Client: My target is the dual-action ribosomal maturation protein DarP from Granulosicoccus: MIDDELESNMDDSELPDDDQEEISRSQRKREADSVRDLGAHLAELGASELATIPIPEDILGAIHELHRIKAHGARKRQLGFLAKRMRQIDVEPVEAALEKIRQTARANTKNLHLVENWRDRLLGEVEGEGAKDALTAFLDEFVEADRQQFRHMQKQSIAERTAKRPPAATRQLFKAIRDVVMPAQSND

My starting design is a 67-residue minibinder: MSDDDERRREEYEDEAWEVYEALRRVPGGDERLVELISVILMSDDDERIARAAEAMEDVVERLRRAQ

Backbone model:
């Protein structure tokens, strides 16, 4: 057991610069993986969303080519090319534009849940609250809502749900709630 | 809004509803899909709706292949 292993252990303990280099390489690898994920995220966007993001034309072209590729290996190579090109630009404006798109999406998700919660309450699907009490609360809060219209839609939606029919009335109830709860965000 | 625009919007909404109902039956649903569906159902901008519908189709297709 007299061998080089003991000397190798001593050599390893004398390489703090190598440890710092290894940490730096690991940090650069994580940053490269982050840019690769950003490229993949951009590739999931539609053309209208992409048009709002400040990316060079060759990167946009690479994304469009990626959309045409079906083979897994070729897609992986194209994603690698995209990531390489993105490392050559300042990605902070790209990340900022993407975050703005996702913030809008999160706001829409919050609004979806708000409307969905009212629908579930009106359907009588919330423990501790009856459908009639929920309708009263809804009409009291949204005074411009057509009271007889909502009573009718509620009745039809409950009957539909009870009968396990396709949710046509429930979809109409959802749309009516949306229009009342979120009157035209006239942002357009 | 033209009759063609309203009909197309309803088609996108119906498709998004079908995906959403399927997603609700799966625990830990795809966050990106929920975001896209929320745009389709909640936005009043027809261009955003059309882009979100295209993106939703792309995500659904990728998830189908991964299975």
């Amino acid at each position: 057991m007299i061998d080089d292993e003991l000397e190798s252990n001593m050599d390893d303990s004398e390489l703090p610069d190598d440890d710092q280099e290894e940490i730096s390489r690991s940090q650069r690898k994580r940053e490269a993986d982050s840019v690769r994920d950003l490229g993949a995220h951009l590739a999931e966007l539609g053309a209208s969303e992409l048009a709002t993001i400040p990316i060079p034309e060759d990167i946009l072209g690479a994304i469009h080519e990626l959309h045409r590729i079906k083979a897994h290996g070729a897609r992986k190579r194209q994603l690698g090319f995209l990531a390489k090109r993105m490392r050559q630009i300042d990605v902070e404006p790209v990340e900022a534009a993407l975050e703005k798109i996702r913030q809008t999406a999160r706001a829409n998700t919050k609004n979806l849940h708000l409307v969905e919660n009212w629908r579930d309450r009106l359907l009588g699907e919330v423990e501790g609250e009856g459908a009639k009490d929920a309708l009263t609360a809804f009409l009291d809060e949204f005074v411009e809502a057509d009271r007889q219209q909502f009573r009718h839609m509620q009745k039809q939606s409950i009957a539909e749900r009870t009968a396990k029919r396709p949710p046509a009335a429930t979809r109409q109830l959802f749309k009516a709630i949306r229009d009342v709860v979120m009157p035209a965000q006239s942002n357009d | 809004m033209s009759d063609d625009d309203e009909r197309r919007r309803e088609e996108y909404e119906d498709e998004a509803w079908e995906v959403y109902e399927a997603l609700r039956r799966v625990p830990g649903g795809d966050e990106r899909l929920v975001e896209l569906i929320s745009v389709i159902l909640m936005s009043d901008d027809d261009e955003r709706i059309a882009r979100a519908a295209e993106a939703m189709e792309d995500v659904v297709e990728r998830l189908r292949r991964a299975q």

How does it sit?

Consultant: Every structure and binding outcome here is predicted, not measured. On binder helix 1, E13 forms salt bridges with target K175 and R178, D14 pairs with target R171, and W17 lies against target R171 and F174. On helix 2, S38 and M42 settle around target N108 and L112, while R32 pairs with target E49. Helix 3 reaches target E44 and S48.

Client: Call the best design at each step the parent. Is D45->K an upgrade over the start?

Consultant: No, it's a large predicted downgrade. Binder D45 is a loop residue with no lasting target contact, yet with lysine the binder cannot be placed reliably. The contacts don't explain why.

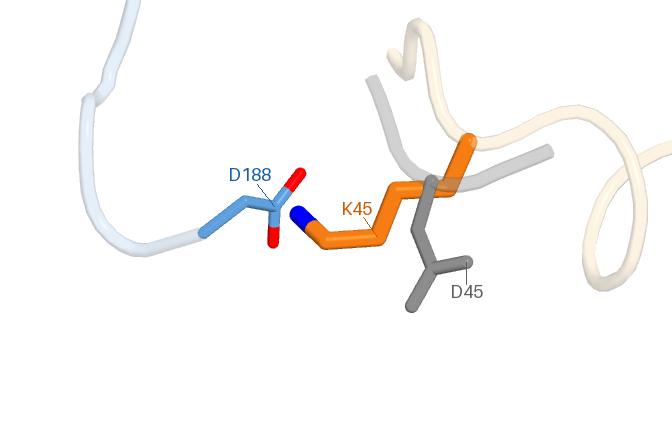
D45->K is overlaid on the parent's pose near target D188, with the old side chain gray, the new one orange and the target blue. Dashes in these pictures mark polar contacts in a single prediction; only those that persist from model to model count as bonds in the text.

Client: What do R32->D, R48->W and R62->Y together do to target engagement?

Consultant: Much weaker engagement is predicted. In the parent, R32 pairs with target E49, while R48 and R62 on helix 3 graze target T104 and rest against target E44, respectively. The variant has no dependable pose. Aspartate may repel E49, but no edit is isolated.

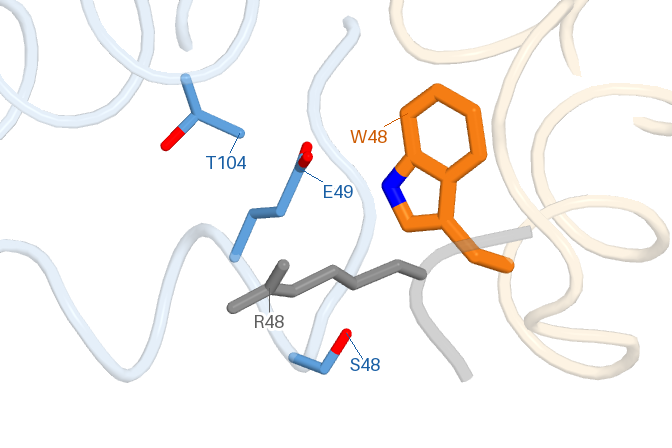
R48->W is shown with target S48, E49 and T104.

Client: Do E18->I, R32->F and E35->M make a better or a worse binder?

Consultant: A far worse one, by prediction, with no settled placement. Binder E18 only brushes target R171, but R32 and E35 form salt bridges with target E49 and R102. Hydrophobic replacements cannot pair with those charges, which may account for the loss.

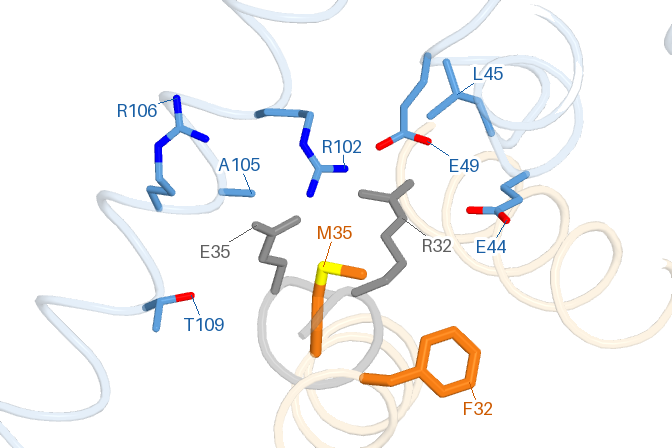
E35->M and R32->F are overlaid on the parent's pose near target E49, R102 and A105.

Client: Suppose I claim E13->D binds better than the parent. Do you agree?

Consultant: I disagree; it's predicted to bind far worse. Binder E13 bridges to target K175 and R178, whereas the variant's position is uncertain. Aspartate keeps the charge but is one carbon shorter, so reach may matter here.

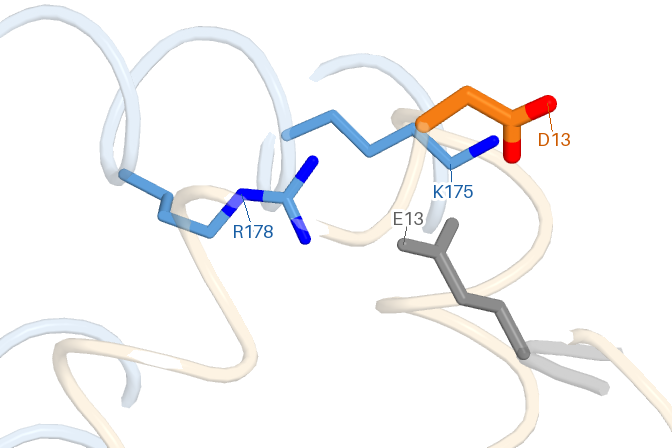
E13->D is overlaid on the parent's pose beside target K175 and R178.

Client: What are E10->N, E35->W and E47->L likely to do to binding?

Consultant: They're expected to diminish it. Binder W35 still rests on target A105 but gives up the salt bridge to R102. Position 10 skims target K175 either way, and position 47 loses its faint touch on target S48. The pose shifts, parting binder S38 from target T109 and binder M42 from target N108. Tryptophan's bulk could be responsible, though the edits can't be separated.

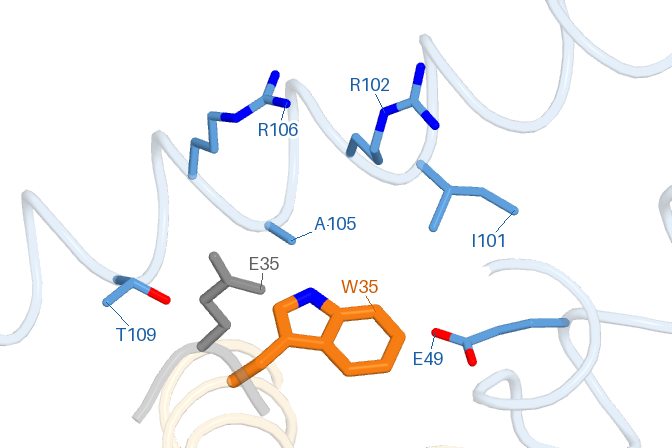
E35->W is shown with target R102, A105 and T109.

Client: Is S38->Y an upgrade?

Consultant: No, it's a downgrade in predicted binding. Binder S38 nestles against target N108, T109 and L112, hydrogen-bonding to T109. With tyrosine, no trustworthy pose emerges, perhaps because the ring is too big for such a close approach.

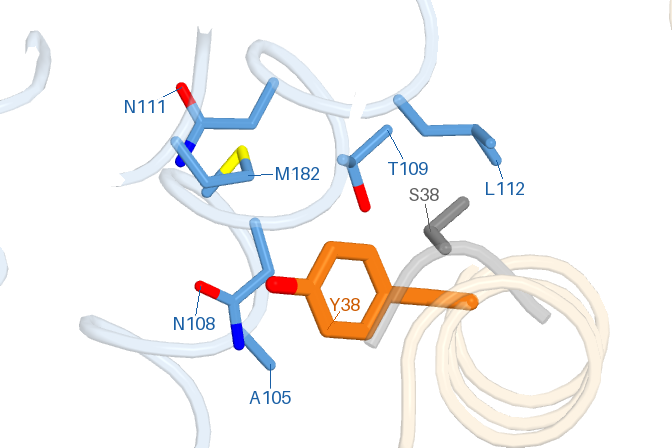
S38->Y is shown with target N108, T109 and L112.

Client: Predict the consequence of D44->Y for engagement.

Consultant: Engagement is expected to be much weaker. Binder D44, in the loop, sits near the like charge of target D188, so removing the acid might seem helpful. Yet the variant finds no clear placement, and the contacts offer no reason.

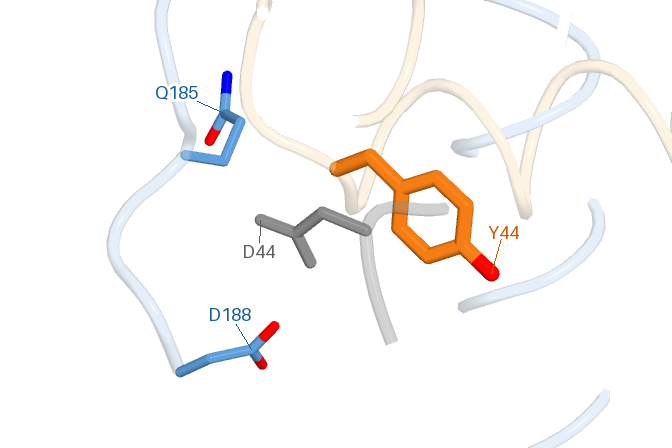
D44->Y is overlaid on the parent's pose near target Q185 and D188.

Client: Does S38->A make the binder better or worse?

Consultant: Better, as modelled, and this becomes the parent. Alanine gives up the hydrogen bond to target T109 but stays against N108, T109 and L112. Taken with the tyrosine result, that suggests a small nonpolar side chain suits this tight spot, where a partly buried hydroxyl may not repay the cost of shedding water.

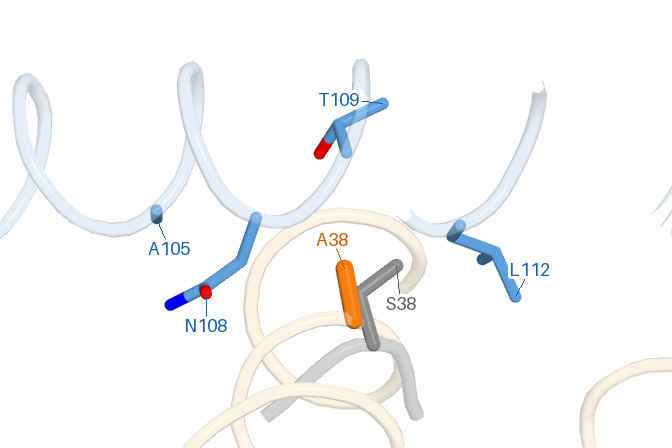
S38->A is shown with target A105, N108, T109 and L112.

Client: My next claim is that Y20->R, R51->I and V59->N beat this parent. Agree or disagree?

Consultant: Disagree; computed binding is far worse, and the pose is unresolved. Binder Y20 on helix 1 lies against target L112 and E116 and hydrogen-bonds to E116. On helix 3, R51 now just grazes target G46, and V59 has no regular target partner. Losing the ring is a plausible cause, but asparagine could also destabilize helix 3.

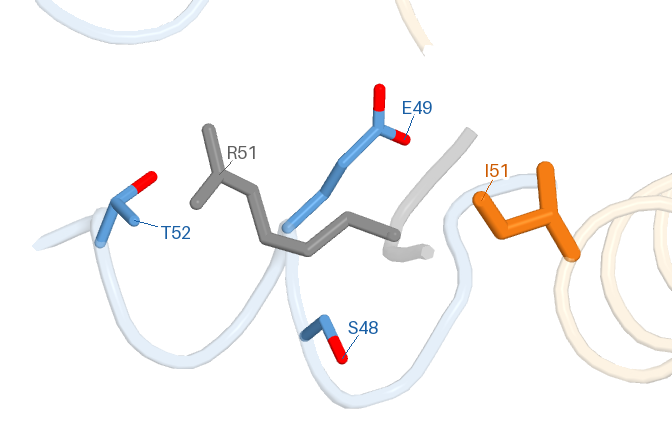
R51->I is overlaid on the parent's pose near target S48, E49 and T52.

Client: What's W17->Y likely to do?

Consultant: It's predicted to enhance binding, so it joins A38 in the parent. Tyrosine keeps tryptophan's packing against target R171 and F174, adds packing against T170, and hydrogen-bonds to R119 and T170, including the latter's backbone. Nearby, binder D14 gains a salt bridge to target K175, and binder E18 gains one to target R171. A smaller ring with a polar tip seems to suit this partly polar surface.

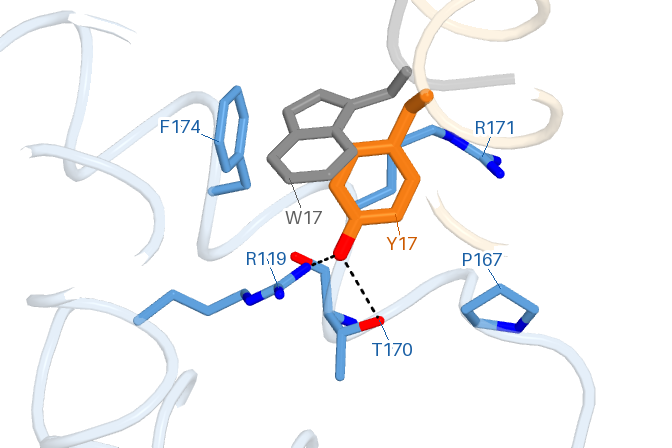
W17->Y is shown with target R119, T170, R171 and F174.

Client: Is Y20->F an upgrade over that parent?

Consultant: No, the prediction is a sideways move, so Y20 stays. Phenylalanine still lies against target L112 and E116 but loses the hydrogen bond, while binder R24 switches its salt bridge from target E116 to E125. The ring appears to matter more than its hydroxyl.

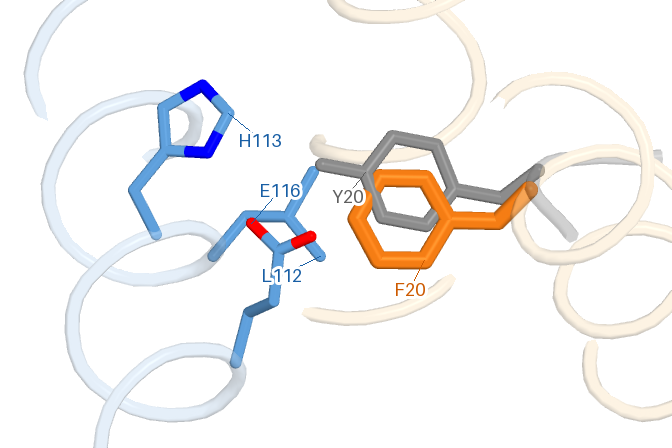
Y20->F is shown with target L112, H113 and E116.

Client: What does L41->R mean for engagement?

Consultant: Much weaker engagement, the prediction says. Binder L41 on helix 2 leans on target F174, and its backbone hydrogen-bonds to target R178. Arginine leaves no convincing pose, possibly because it replaces hydrophobic packing with a positive charge near R178.

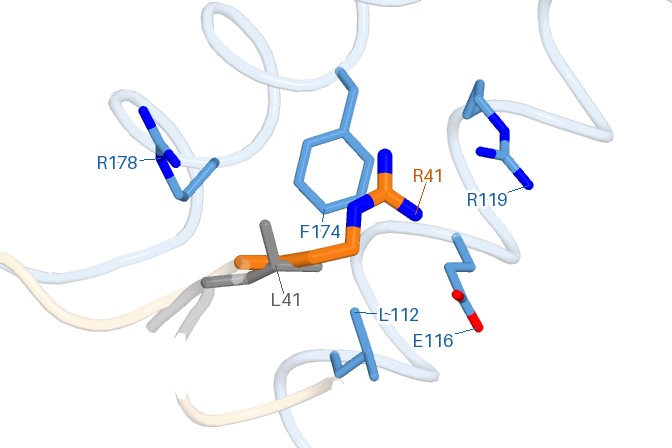
L41->R is shown with target L112, F174 and R178.

Client: Would R32->K, M42->S and A52->L give a better or a worse binder?

Consultant: A far worse one in the prediction, with no reliable placement. Binder M42 fills a patch lined by target N108, N111, L112, V115, F174, R178 and M182, which serine is probably too small and polar to fill. But R32, now paired with target E44, and A52 on helix 3, which skims that same residue, change too, so the cause isn't isolated.

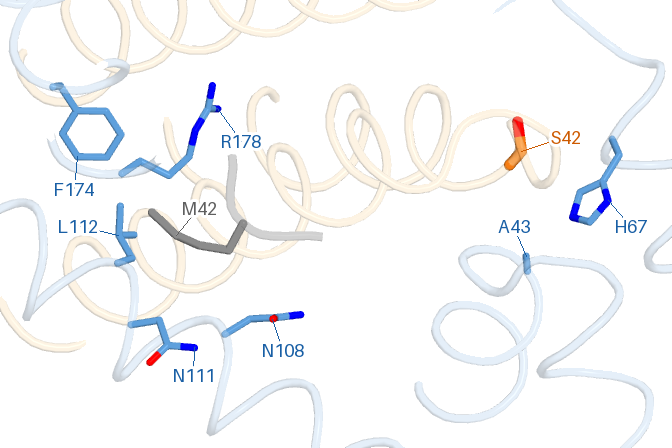
M42->S is overlaid on the parent's pose near target N108, L112, F174 and R178.

Client: I claim E13->M binds better than the parent. Agreed?

Consultant: No; it's modelled to bind worse. Methionine rests against target R178 but cannot make glutamate's salt bridges to K175 and R178. Binder E10 picks up target K175, while binder R51 and D58 lose contact with target L45 and R75. Length without a polar end may not be enough here.

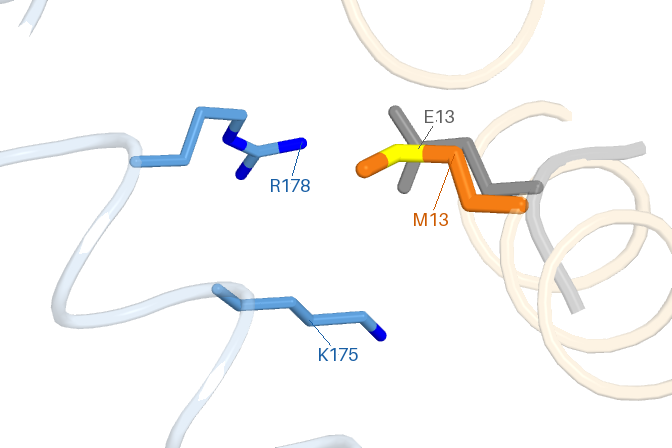
E13->M is shown with target K175 and R178.

Client: What are E6->R, E13->Q and R48->E likely to do?

Consultant: They're expected to enhance binding, and all are kept. Binder Q13 hydrogen-bonds to target R178 in place of the salt bridges. Position 6 on helix 1, previously without a steady partner, now brushes target D188. Binder R48 contacts target E44, L45 and E49 in this parent, whereas E48 only grazes target T104. The pose shifts: binder R32 moves from target E44 to E49, binder E35 meets target A105, and binder S43 makes a backbone hydrogen bond to target N108. No single edit can take the credit.

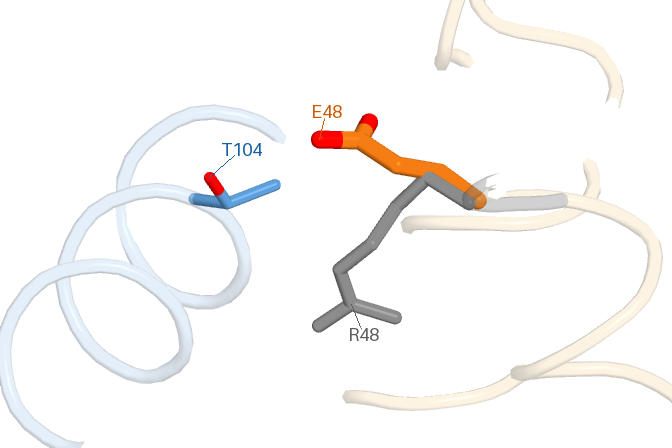
R48->E is shown near target T104, with the old binder laid onto the new pose.

Client: Which design is best overall?

Consultant: The one carrying E6->R, E13->Q, W17->Y, S38->A and R48->E. Its interface is confidently modelled, and it is predicted to bind far better than the start: MSDDDRRRREEYQDEAYEVYEALRRVPGGDERLVELIAVILMSDDDEEIARAAEAMEDVVERLRRAQ

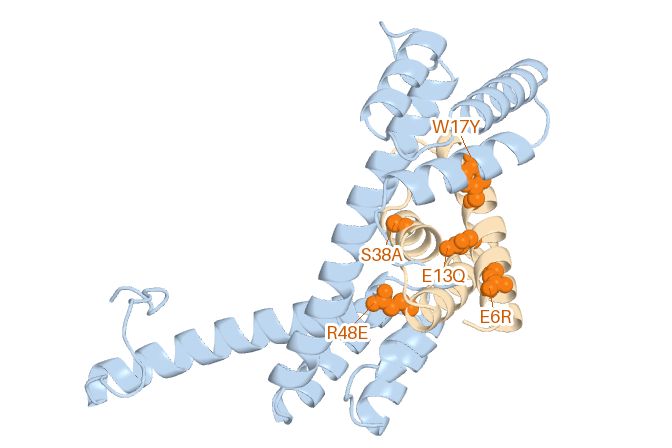
The final complex shows the target in pale blue and the binder in pale orange, with side chains changed from the start as orange spheres.

Client: So what does this target want from a binder?

Consultant: The predictions favor a hydrophobic center on target L112 and F174, supplied by binder helices 1 and 2. That means a small alanine at 38, leucine at 41, probably a long nonpolar side chain such as methionine at 42, and an aromatic ring at 20. At 17, they favor tyrosine, which both packs and hydrogen-bonds.

Around that center, the modelled interface sets binder acids D14, E18 and E21 against a basic surface of target R119, R161, R171 and K175, and binder R32 against target E49. Position 13 seems to need both reach and a polar end for target R178, as glutamate or glutamine provides.

The predictions argue against bulk at 38, positive charge at 41, and aspartate or methionine at 13. They also favor keeping loop residues D44 and D45, where the edits fare badly even though neither residue makes an evident favorable contact.